Interviewer: The target is human putative apolipoprotein(a)-like protein 2: GPSVQECYHSNGQSYRGTYFTTVTGRTCQAWSSMTPHQHSRTPEKYPNDGLISNYCRNPDCSAGPWCYTTDPNVRWEYCNLTRCSDDEGTVFVPLTVIPVPSLEDSFIQVA

The starting antibody Fv is: VH: EVTLKESGPALVKPTQTLTLTCTFSGFSPPTTPIEDGWIRQPPGKALEWLANIGRSGRKIYNPSLKNRLTISKDTSKNQVVLTMTNMDPVDTATYYCARDNDNSTDVWGQGTMVTVSS VL: DIQMTQSPSSLSASVGDRVTITCLASEDIKKALAWYQQKPGKAPKLLIYAASTLESGVPSRFSGSGSGTDYTLTISSLQPEDFATYYCQQLPKWPETFGGGTKVEIK

A model of the two together, with the target as the first chain:
Amino acid sequence: GPSVQECYHSNGQSYRGTYFTTVTGRTCQAWSSMTPHQHSRTPEKYPNDGLISNYCRNPDCSAGPWCYTTDPNVRWEYCNLTRCSDDEGTVFVPLTVIPVPSLEDSFIQVA
Amino acid sequence: EVTLKESGPALVKPTQTLTLTCTFSGFSPPTTPIEDGWIRQPPGKALEWLANIGRSGRKIYNPSLKNRLTISKDTSKNQVVLTMTNMDPVDTATYYCARDNDNSTDVWGQGTMVTVSS
Amino acid sequence: DIQMTQSPSSLSASVGDRVTITCLASEDIKKALAWYQQKPGKAPKLLIYAASTLESGVPSRFSGSGSGTDYTLTISSLQPEDFATYYCQQLPKWPETFGGGTKVEIK
Repeated sequence: GPSVQECYHSNGQSYRGTYFTTVTGRTCQAWSSMTPHQHSRTPEKYPNDGLISNYCRNPDCSAGPWCYTTDPNVRWEYCNLTRCSDDEGTVFVPLTVIPVPSLEDSFIQVA
Repeated sequence: EVTLKESGPALVKPTQTLTLTCTFSGFSPPTTPIEDGWIRQPPGKALEWLANIGRSGRKIYNPSLKNRLTISKDTSKNQVVLTMTNMDPVDTATYYCARDNDNSTDVWGQGTMVTVSS
Repeated sequence: DIQMTQSPSSLSASVGDRVTITCLASEDIKKALAWYQQKPGKAPKLLIYAASTLESGVPSRFSGSGSGTDYTLTISSLQPEDFATYYCQQLPKWPETFGGGTKVEIK
């Protein structure tokens, strides 16, 4: 049967998997590399964001995991990853009942 | 196109807390990851970076001022707010809100002059 | 912190002169450097990013070069509107830091 598709929680800031492909099929540039794209999102500047190799990450609190691409004409893209199904489990109900997956928000909002 | 505008007091007494608000007008989808923040410039002196805040609220502060600064974001009002405690005459400066991309600080507000004196 | 040493602190030049401004970083900044122009009473304006890439709308008489710790802004033929103060900025490390500025004055 099909393997479990890799996913991320919330906005993917905690994602530490090894996926390295963008939504259009491009391969990610390494975070420590300045070629083809010069940038400042480096492991030195963001030491706690897992900027290892060319893996998809979210060091700047974007909407999801992303990377610089190895295509010199496309600077960056979101990665071909989806949010985990537990993030999709929120039931939208009438005003009398709201089931809440609030744990993901509490991790991120504390300064 | 986005524009940034600072607001806050022009005059603050020593020891008081300064609160500055940056209001964003206009919208464009970001083509690169961005952070918003604050930079100051004392009269006739160099620029000094103060703090940045990312889209989801991650905060970064200049270590030399870390104990005095708080940055926050109100997405419902399109505002970024800087609070700086225990103001001193040496903090007299023009304060800019600014948007960083991954290569530069490419969008700046007009700046607001804050004078700290008795 | 990365210290940015900008030189000269000021210079006098005539319209048409070639002007060269340097920034030295205290460690390798891997070309993650920007240059800004600031006129009195105005916010800084981005000229160059990534050490050598010209921002859109900036005249081609401005150019940037350098690598490692040594970076240069050049104005090939100074114009009346170029009399201003210029700053470099390093971006690879927090805190982001600026050079002390170079004031370009009319001779």

Where do they meet?

Designer: Mostly on target loops around Gln38 to Asp49, Asp60 and Arg75, and on the strand residues Trp66, Tyr68 and Trp76. Binder residues carry HC or LC, for heavy or light chain; unprefixed residues are the target's. Numbering is sequential along each chain. All structures and outcomes come from a prediction model, with nothing measured in a lab.

Interviewer: What does HC N101Y do?

Designer: HC Asn101, in CDR-H3, has no steady partner. Predicted affinity is about unchanged. The tyrosine lies against Gln109 and Val110, but the shifted pose loses contacts with Trp66 and Tyr46, perhaps cancelling any gain.

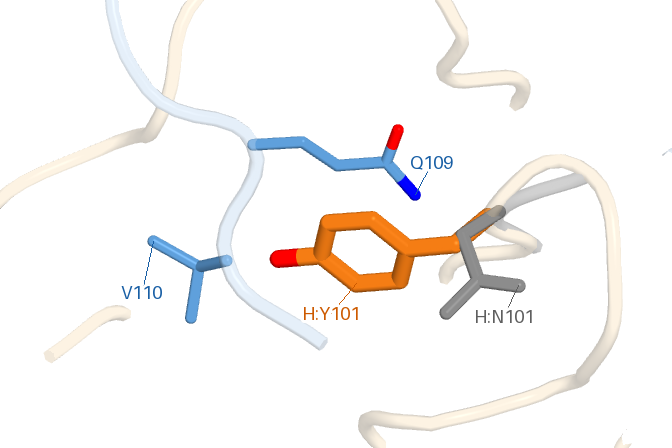
HC N101Y near Gln109 and Val110, with the old side chain gray, the new orange and target residues blue. Dashes in these pictures mark polar contacts in a single prediction; a bond that most other predictions lack is treated as absent in the text.

Interviewer: And HC E35G with LC P92L/E96L?

Designer: HC Glu35 grazes Arg41 and Tyr46, LC Pro92 grazes Thr42, Glu44 and Lys45, and LC Glu96 forms a salt bridge with Lys45. This variant is predicted to bind more weakly. No reliable pose emerges, though removing two acids near positive target residues is a plausible cause.

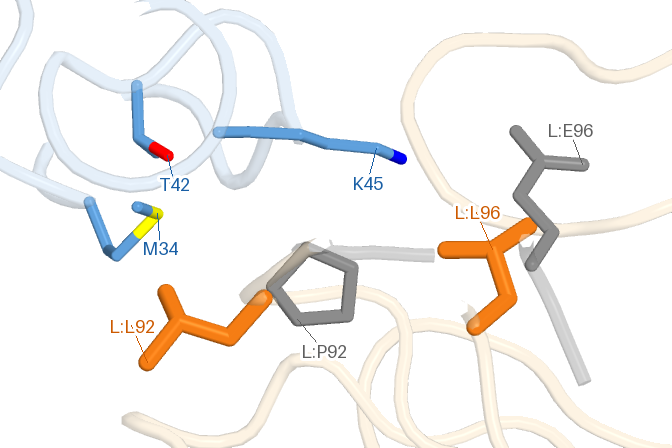
LC P92L/E96L with Met34, Thr42 and Lys45.

Interviewer: What about HC P33Y/E35F with LC E96D?

Designer: The same two acids change, along with HC Pro33, which rests on Asp60 and Trp66. Predicted affinity falls sharply. The pose is uncertain; bulky rings may crowd the site, or the shorter aspartate may miss Lys45.

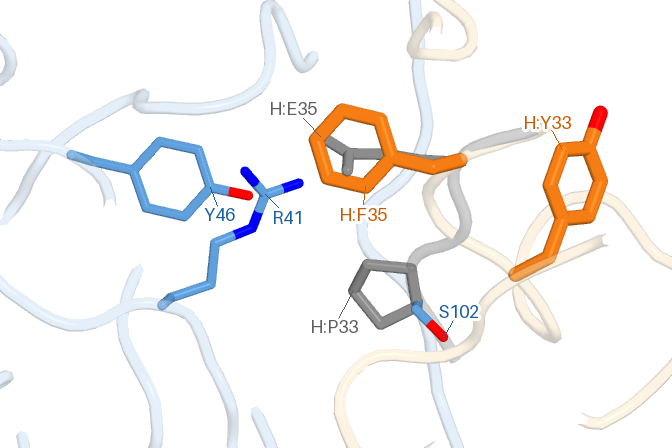
HC P33Y/E35F with Arg41, Tyr46 and Ser102.

Interviewer: How does HC R55E fare?

Designer: HC Arg55, in CDR-H2, only brushes Asp60, Cys61 and Ser62. Predicted affinity holds roughly level. Glutamate also makes little contact, which may explain why reversing the charge is tolerated here.

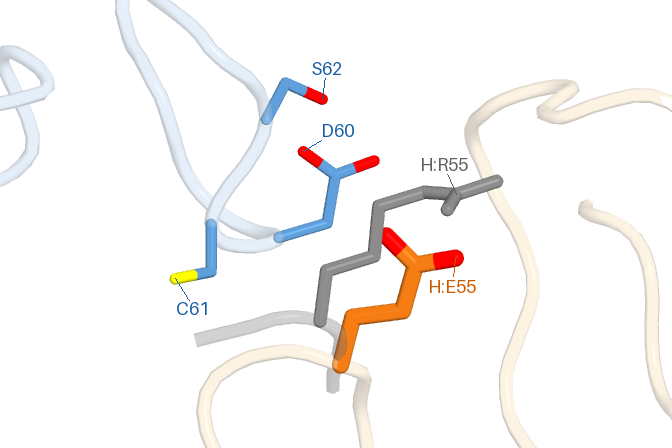
HC R55E beside Asp60, Cys61 and Ser62.

Interviewer: And HC R58Y?

Designer: HC Arg58 pairs with Asp49 and hydrogen-bonds to the Pro59 backbone. Modelled binding stays similar. Tyrosine hydrogen-bonds to Arg41 and leans on Asp60 in a shifted pose, apparently an even trade.

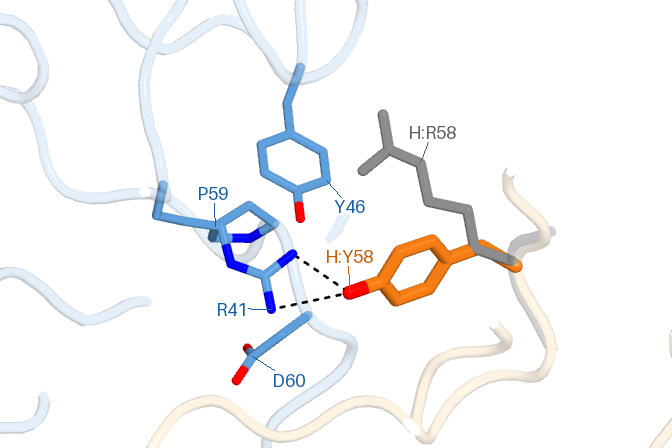
HC R58Y with Arg41, Tyr46, Pro59 and Asp60.

Interviewer: What does LC P92L do alone?

Designer: That CDR-L3 proline lightly touches Thr42, Glu44 and Lys45. The variant is predicted to bind more tightly and replaces the start as the incumbent, the design subsequent swaps build on. Leucine makes the same faint contacts, so they don't explain the gain; losing proline's rigidity may let the loop settle.

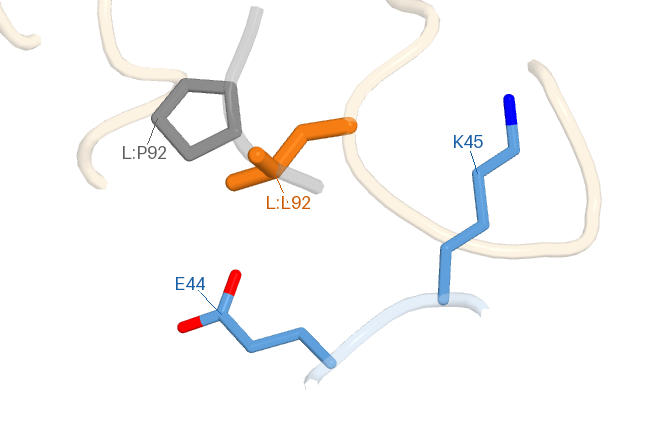
LC P92L beside Glu44 and Lys45.

Interviewer: What about HC T32P/S56G?

Designer: HC Thr32 sits against Trp76, and HC Ser56 against Cys61. Predicted affinity rises, making this the incumbent. Proline contacts both Trp66 and Trp76, glycine skims Asp60 and Cys61, and HC Arg55 gains a salt bridge to Asp60 and a hydrogen bond to Ser62. Proline's nonpolar ring probably suits the tryptophans, and glycine may make room, but neither swap is isolated.

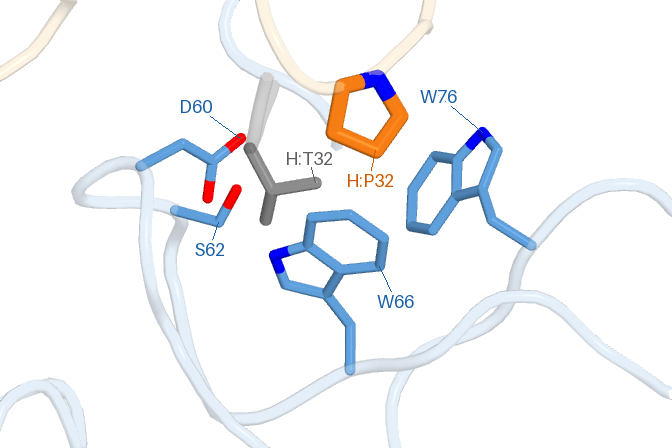
HC T32P with Asp60, Ser62, Trp66 and Trp76.

Interviewer: And HC G56H/N103D with LC K93H?

Designer: HC Gly56 lies by Asp60 and Cys61, HC Asn103 hydrogen-bonds to the Gln38 backbone, and LC Lys93 forms a salt bridge with Glu44. Predicted affinity falls steeply. HC His56 bonds to the backbone from Asp60 to Ser62, and HC Asp103 pairs with Arg75. However, LC His93 touches Glu44 without a salt bridge, and HC Pro32 leaves both tryptophans. The new polar contacts seemingly cannot repay those losses.

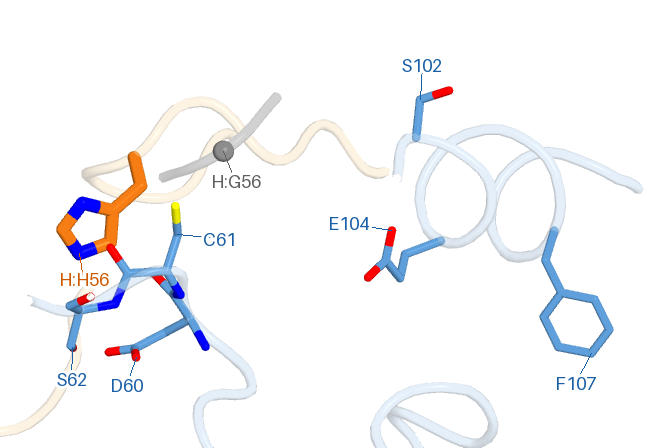
HC G56H with target residues including Asp60, Cys61 and Ser62.

Interviewer: How about HC P30G/N103L?

Designer: HC Pro30 grazes Trp76, while HC Asn103 holds Gln38. The variant is predicted to bind far more weakly. Leucine still touches Gln38, without the hydrogen bond, and glycine drifts toward Thr96 and Val110. HC Pro32 loses Trp66, and HC Arg55 its Asp60 salt bridge. A loosened CDR-H1 could be responsible, though the swaps aren't separated.

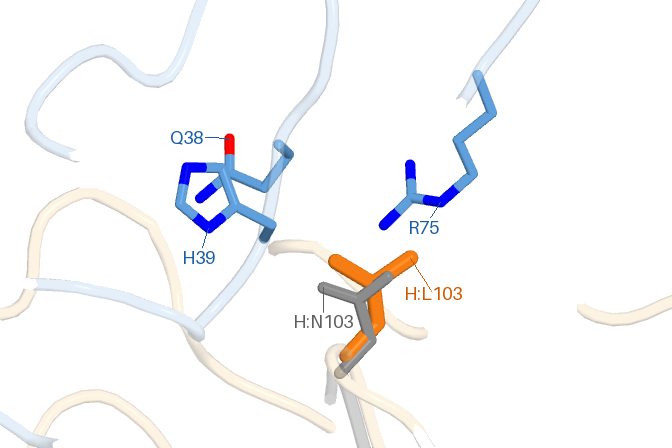
HC N103L with Gln38, His39 and Arg75.

Interviewer: And HC P33A/I60Y/N103L?

Designer: HC Pro33 now rests on Arg41 and Asp60, HC Ile60 hardly reaches Tyr46, and HC Asn103 bonds to Gln38. Predicted affinity rises, and this becomes the incumbent. The alanine's backbone hydrogen-bonds to Asp60, tyrosine presses against Tyr46, and leucine against Gln38 and Arg75. Fuller packing may help, though no single swap earns the credit. Leucine's presence here suggests HC P30G drove the previous loss.

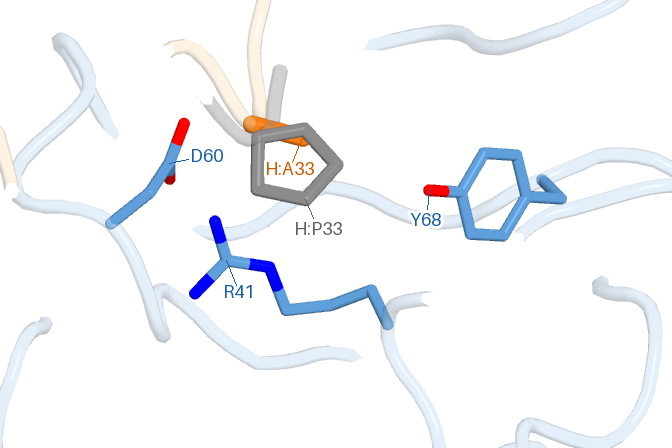
HC P33A with Arg41, Asp60 and Tyr68.

Interviewer: What happens with HC T31E and LC K93Y?

Designer: HC Thr31 brushes Trp76, and LC Lys93 pairs with Glu44. Predicted affinity scarcely moves. Both replacements make only glancing contacts, so that salt bridge appears dispensable.

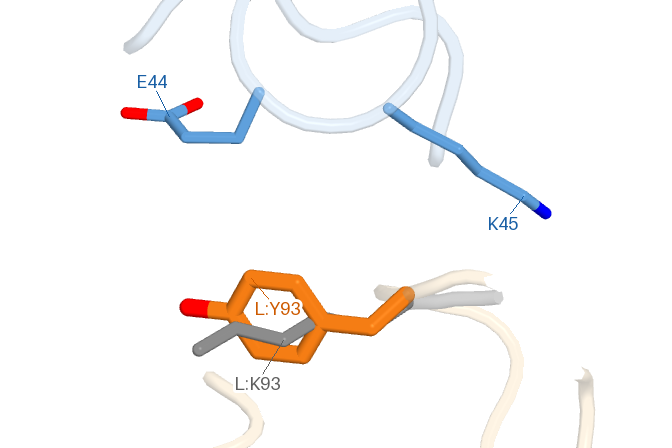
LC K93Y beside Glu44 and Lys45.

Interviewer: And HC P32V/G56S with LC K93Y?

Designer: HC Pro32 contacts both tryptophans, HC Gly56 skims Asp60 and Cys61, and LC Lys93 has its Glu44 bridge. Expected binding about matches the incumbent's. Valine keeps both tryptophan contacts, serine touches little, and tyrosine lies on Glu44. Another nonpolar side chain can apparently stand in for proline.

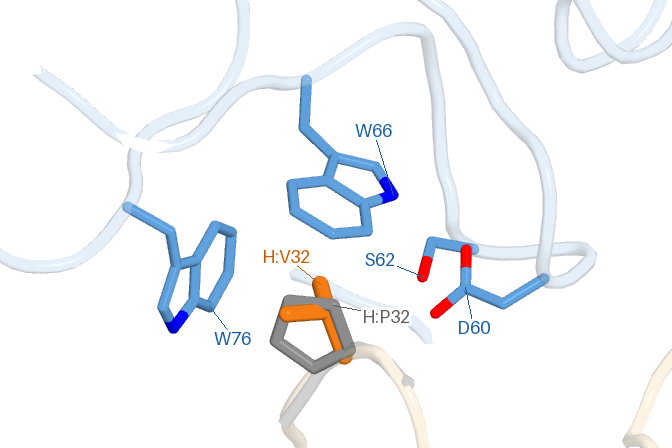
HC P32V with Asp60, Ser62, Trp66 and Trp76.

Interviewer: What about HC T31L/K59N with LC K93A?

Designer: HC Thr31 grazes Trp76, HC Lys59 grazes Glu104 and Asp105, and LC Lys93 pairs with Glu44. There is no clear change in predicted affinity. Leucine brushes Trp76, asparagine has no steady partner, and alanine just reaches Lys45, suggesting these positions are peripheral.

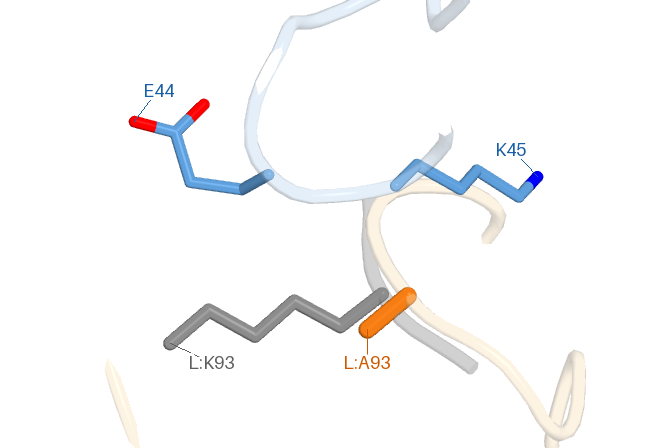
LC K93A beside Glu44 and Lys45.

Interviewer: How does HC D102W fare?

Designer: HC Asp102, in CDR-H3, touches His39, hydrogen-bonds to Ser40 and Tyr68, and forms a salt bridge with Arg75. Predicted affinity falls a long way. Tryptophan merely leans on Arg75, and the shifted pose loses contacts with Trp66 and Asp60. A large neutral ring probably cannot fit or satisfy this polar network.

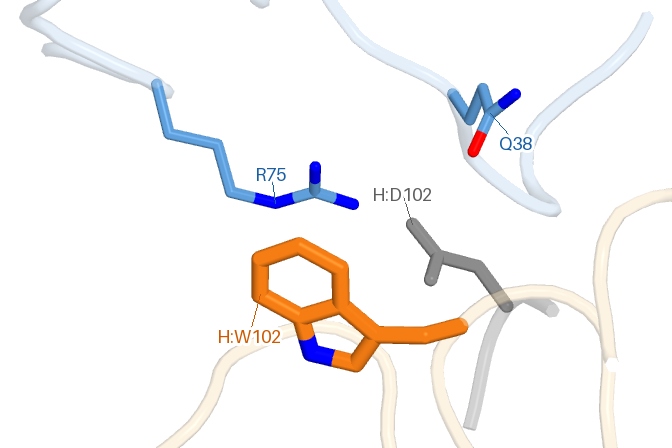
HC D102W with Gln38 and Arg75.

Interviewer: And HC P32M/G57K with LC K30Q?

Designer: HC Pro32 rests on the tryptophans, HC Gly57 lacks a steady contact, and LC Lys30 bonds through its backbone to Gln38. Modelled affinity stays level. Methionine covers both tryptophans and Tyr68, lysine reaches Asp105, and glutamine keeps the backbone bond. The existing contacts survive, and the extra ones seem to add little.

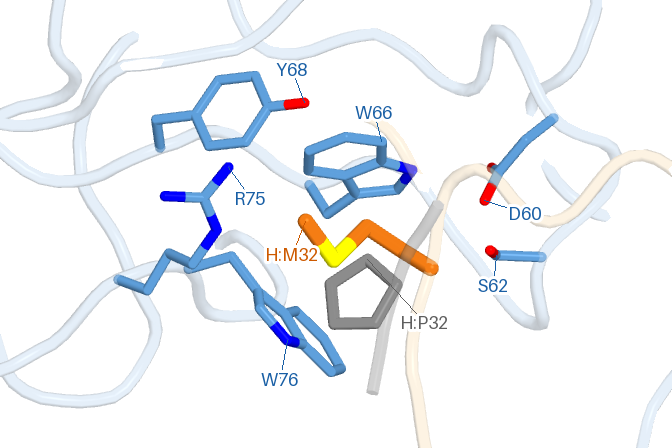
HC P32M with target residues including Trp66, Tyr68 and Trp76.

Interviewer: What does LC K31E do?

Designer: LC Lys31, in CDR-L1, now only brushes Gln38. The variant is predicted to bind about as tightly as the incumbent. Glutamate bonds to Gln38 through its backbone, so side-chain charge probably matters little.

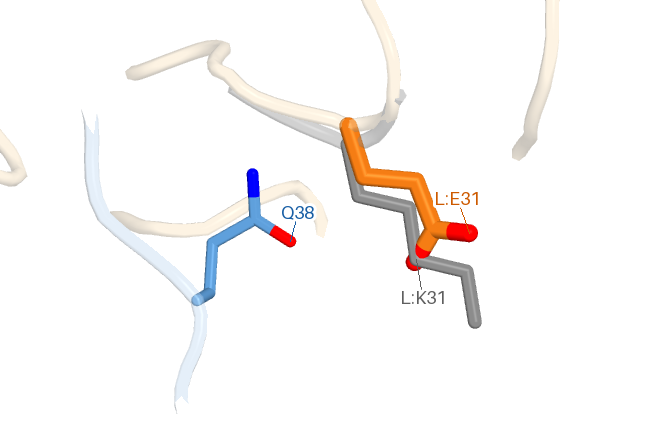
LC K31E beside Gln38.

Interviewer: Which design ranks highest overall?

Designer: The incumbent carrying HC T32P/P33A/S56G/I60Y/N103L and LC P92L. It is predicted to bind far more tightly than the start, with a confidently modelled interface. Its sequence is: VH: EVTLKESGPALVKPTQTLTLTCTFSGFSPPTPAIEDGWIRQPPGKALEWLANIGRGGRKYYNPSLKNRLTISKDTSKNQVVLTMTNMDPVDTATYYCARDNDLSTDVWGQGTMVTVSS VL: DIQMTQSPSSLSASVGDRVTITCLASEDIKKALAWYQQKPGKAPKLLIYAASTLESGVPSRFSGSGSGTDYTLTISSLQPEDFATYYCQQLLKWPETFGGGTKVEIK

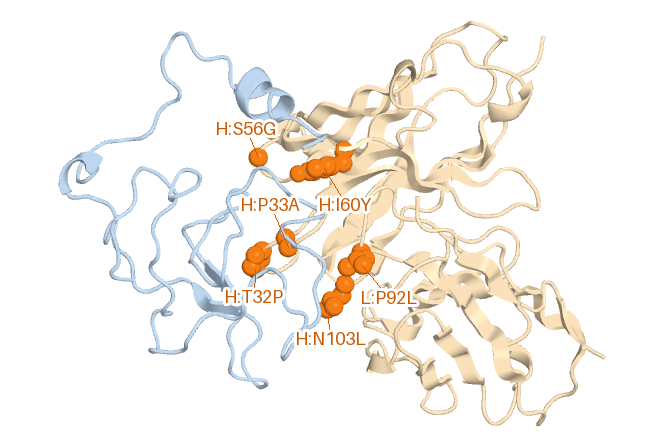
The whole final complex, target pale blue and binder pale orange, with side chains that differ from the start as orange spheres.

Interviewer: What does this target want from a binder?

Designer: The predictions favor a small acid at HC 102, meeting Ser40, Tyr68 and Arg75. They also favor keeping HC Glu35 against Arg41 and Tyr46, and LC Glu96 against Lys45, though that evidence comes from combined swaps. HC 32 suits a nonpolar side chain on Trp66 and Trp76, whether proline, valine or methionine.

The best design also has small residues at HC 33 and 56 beside Asp60, leucines at HC 103 and LC 92, and the aromatic HC Tyr60 and unvaried LC Trp94 on Tyr46. HC 31 and LC 30, 31 and 93 look tolerant. The predictions argue against tryptophan at HC 102 and, less certainly, against glycine at HC 30, bulky rings at HC 33, 35 or 56, and removing the acids that face Arg41 and Lys45.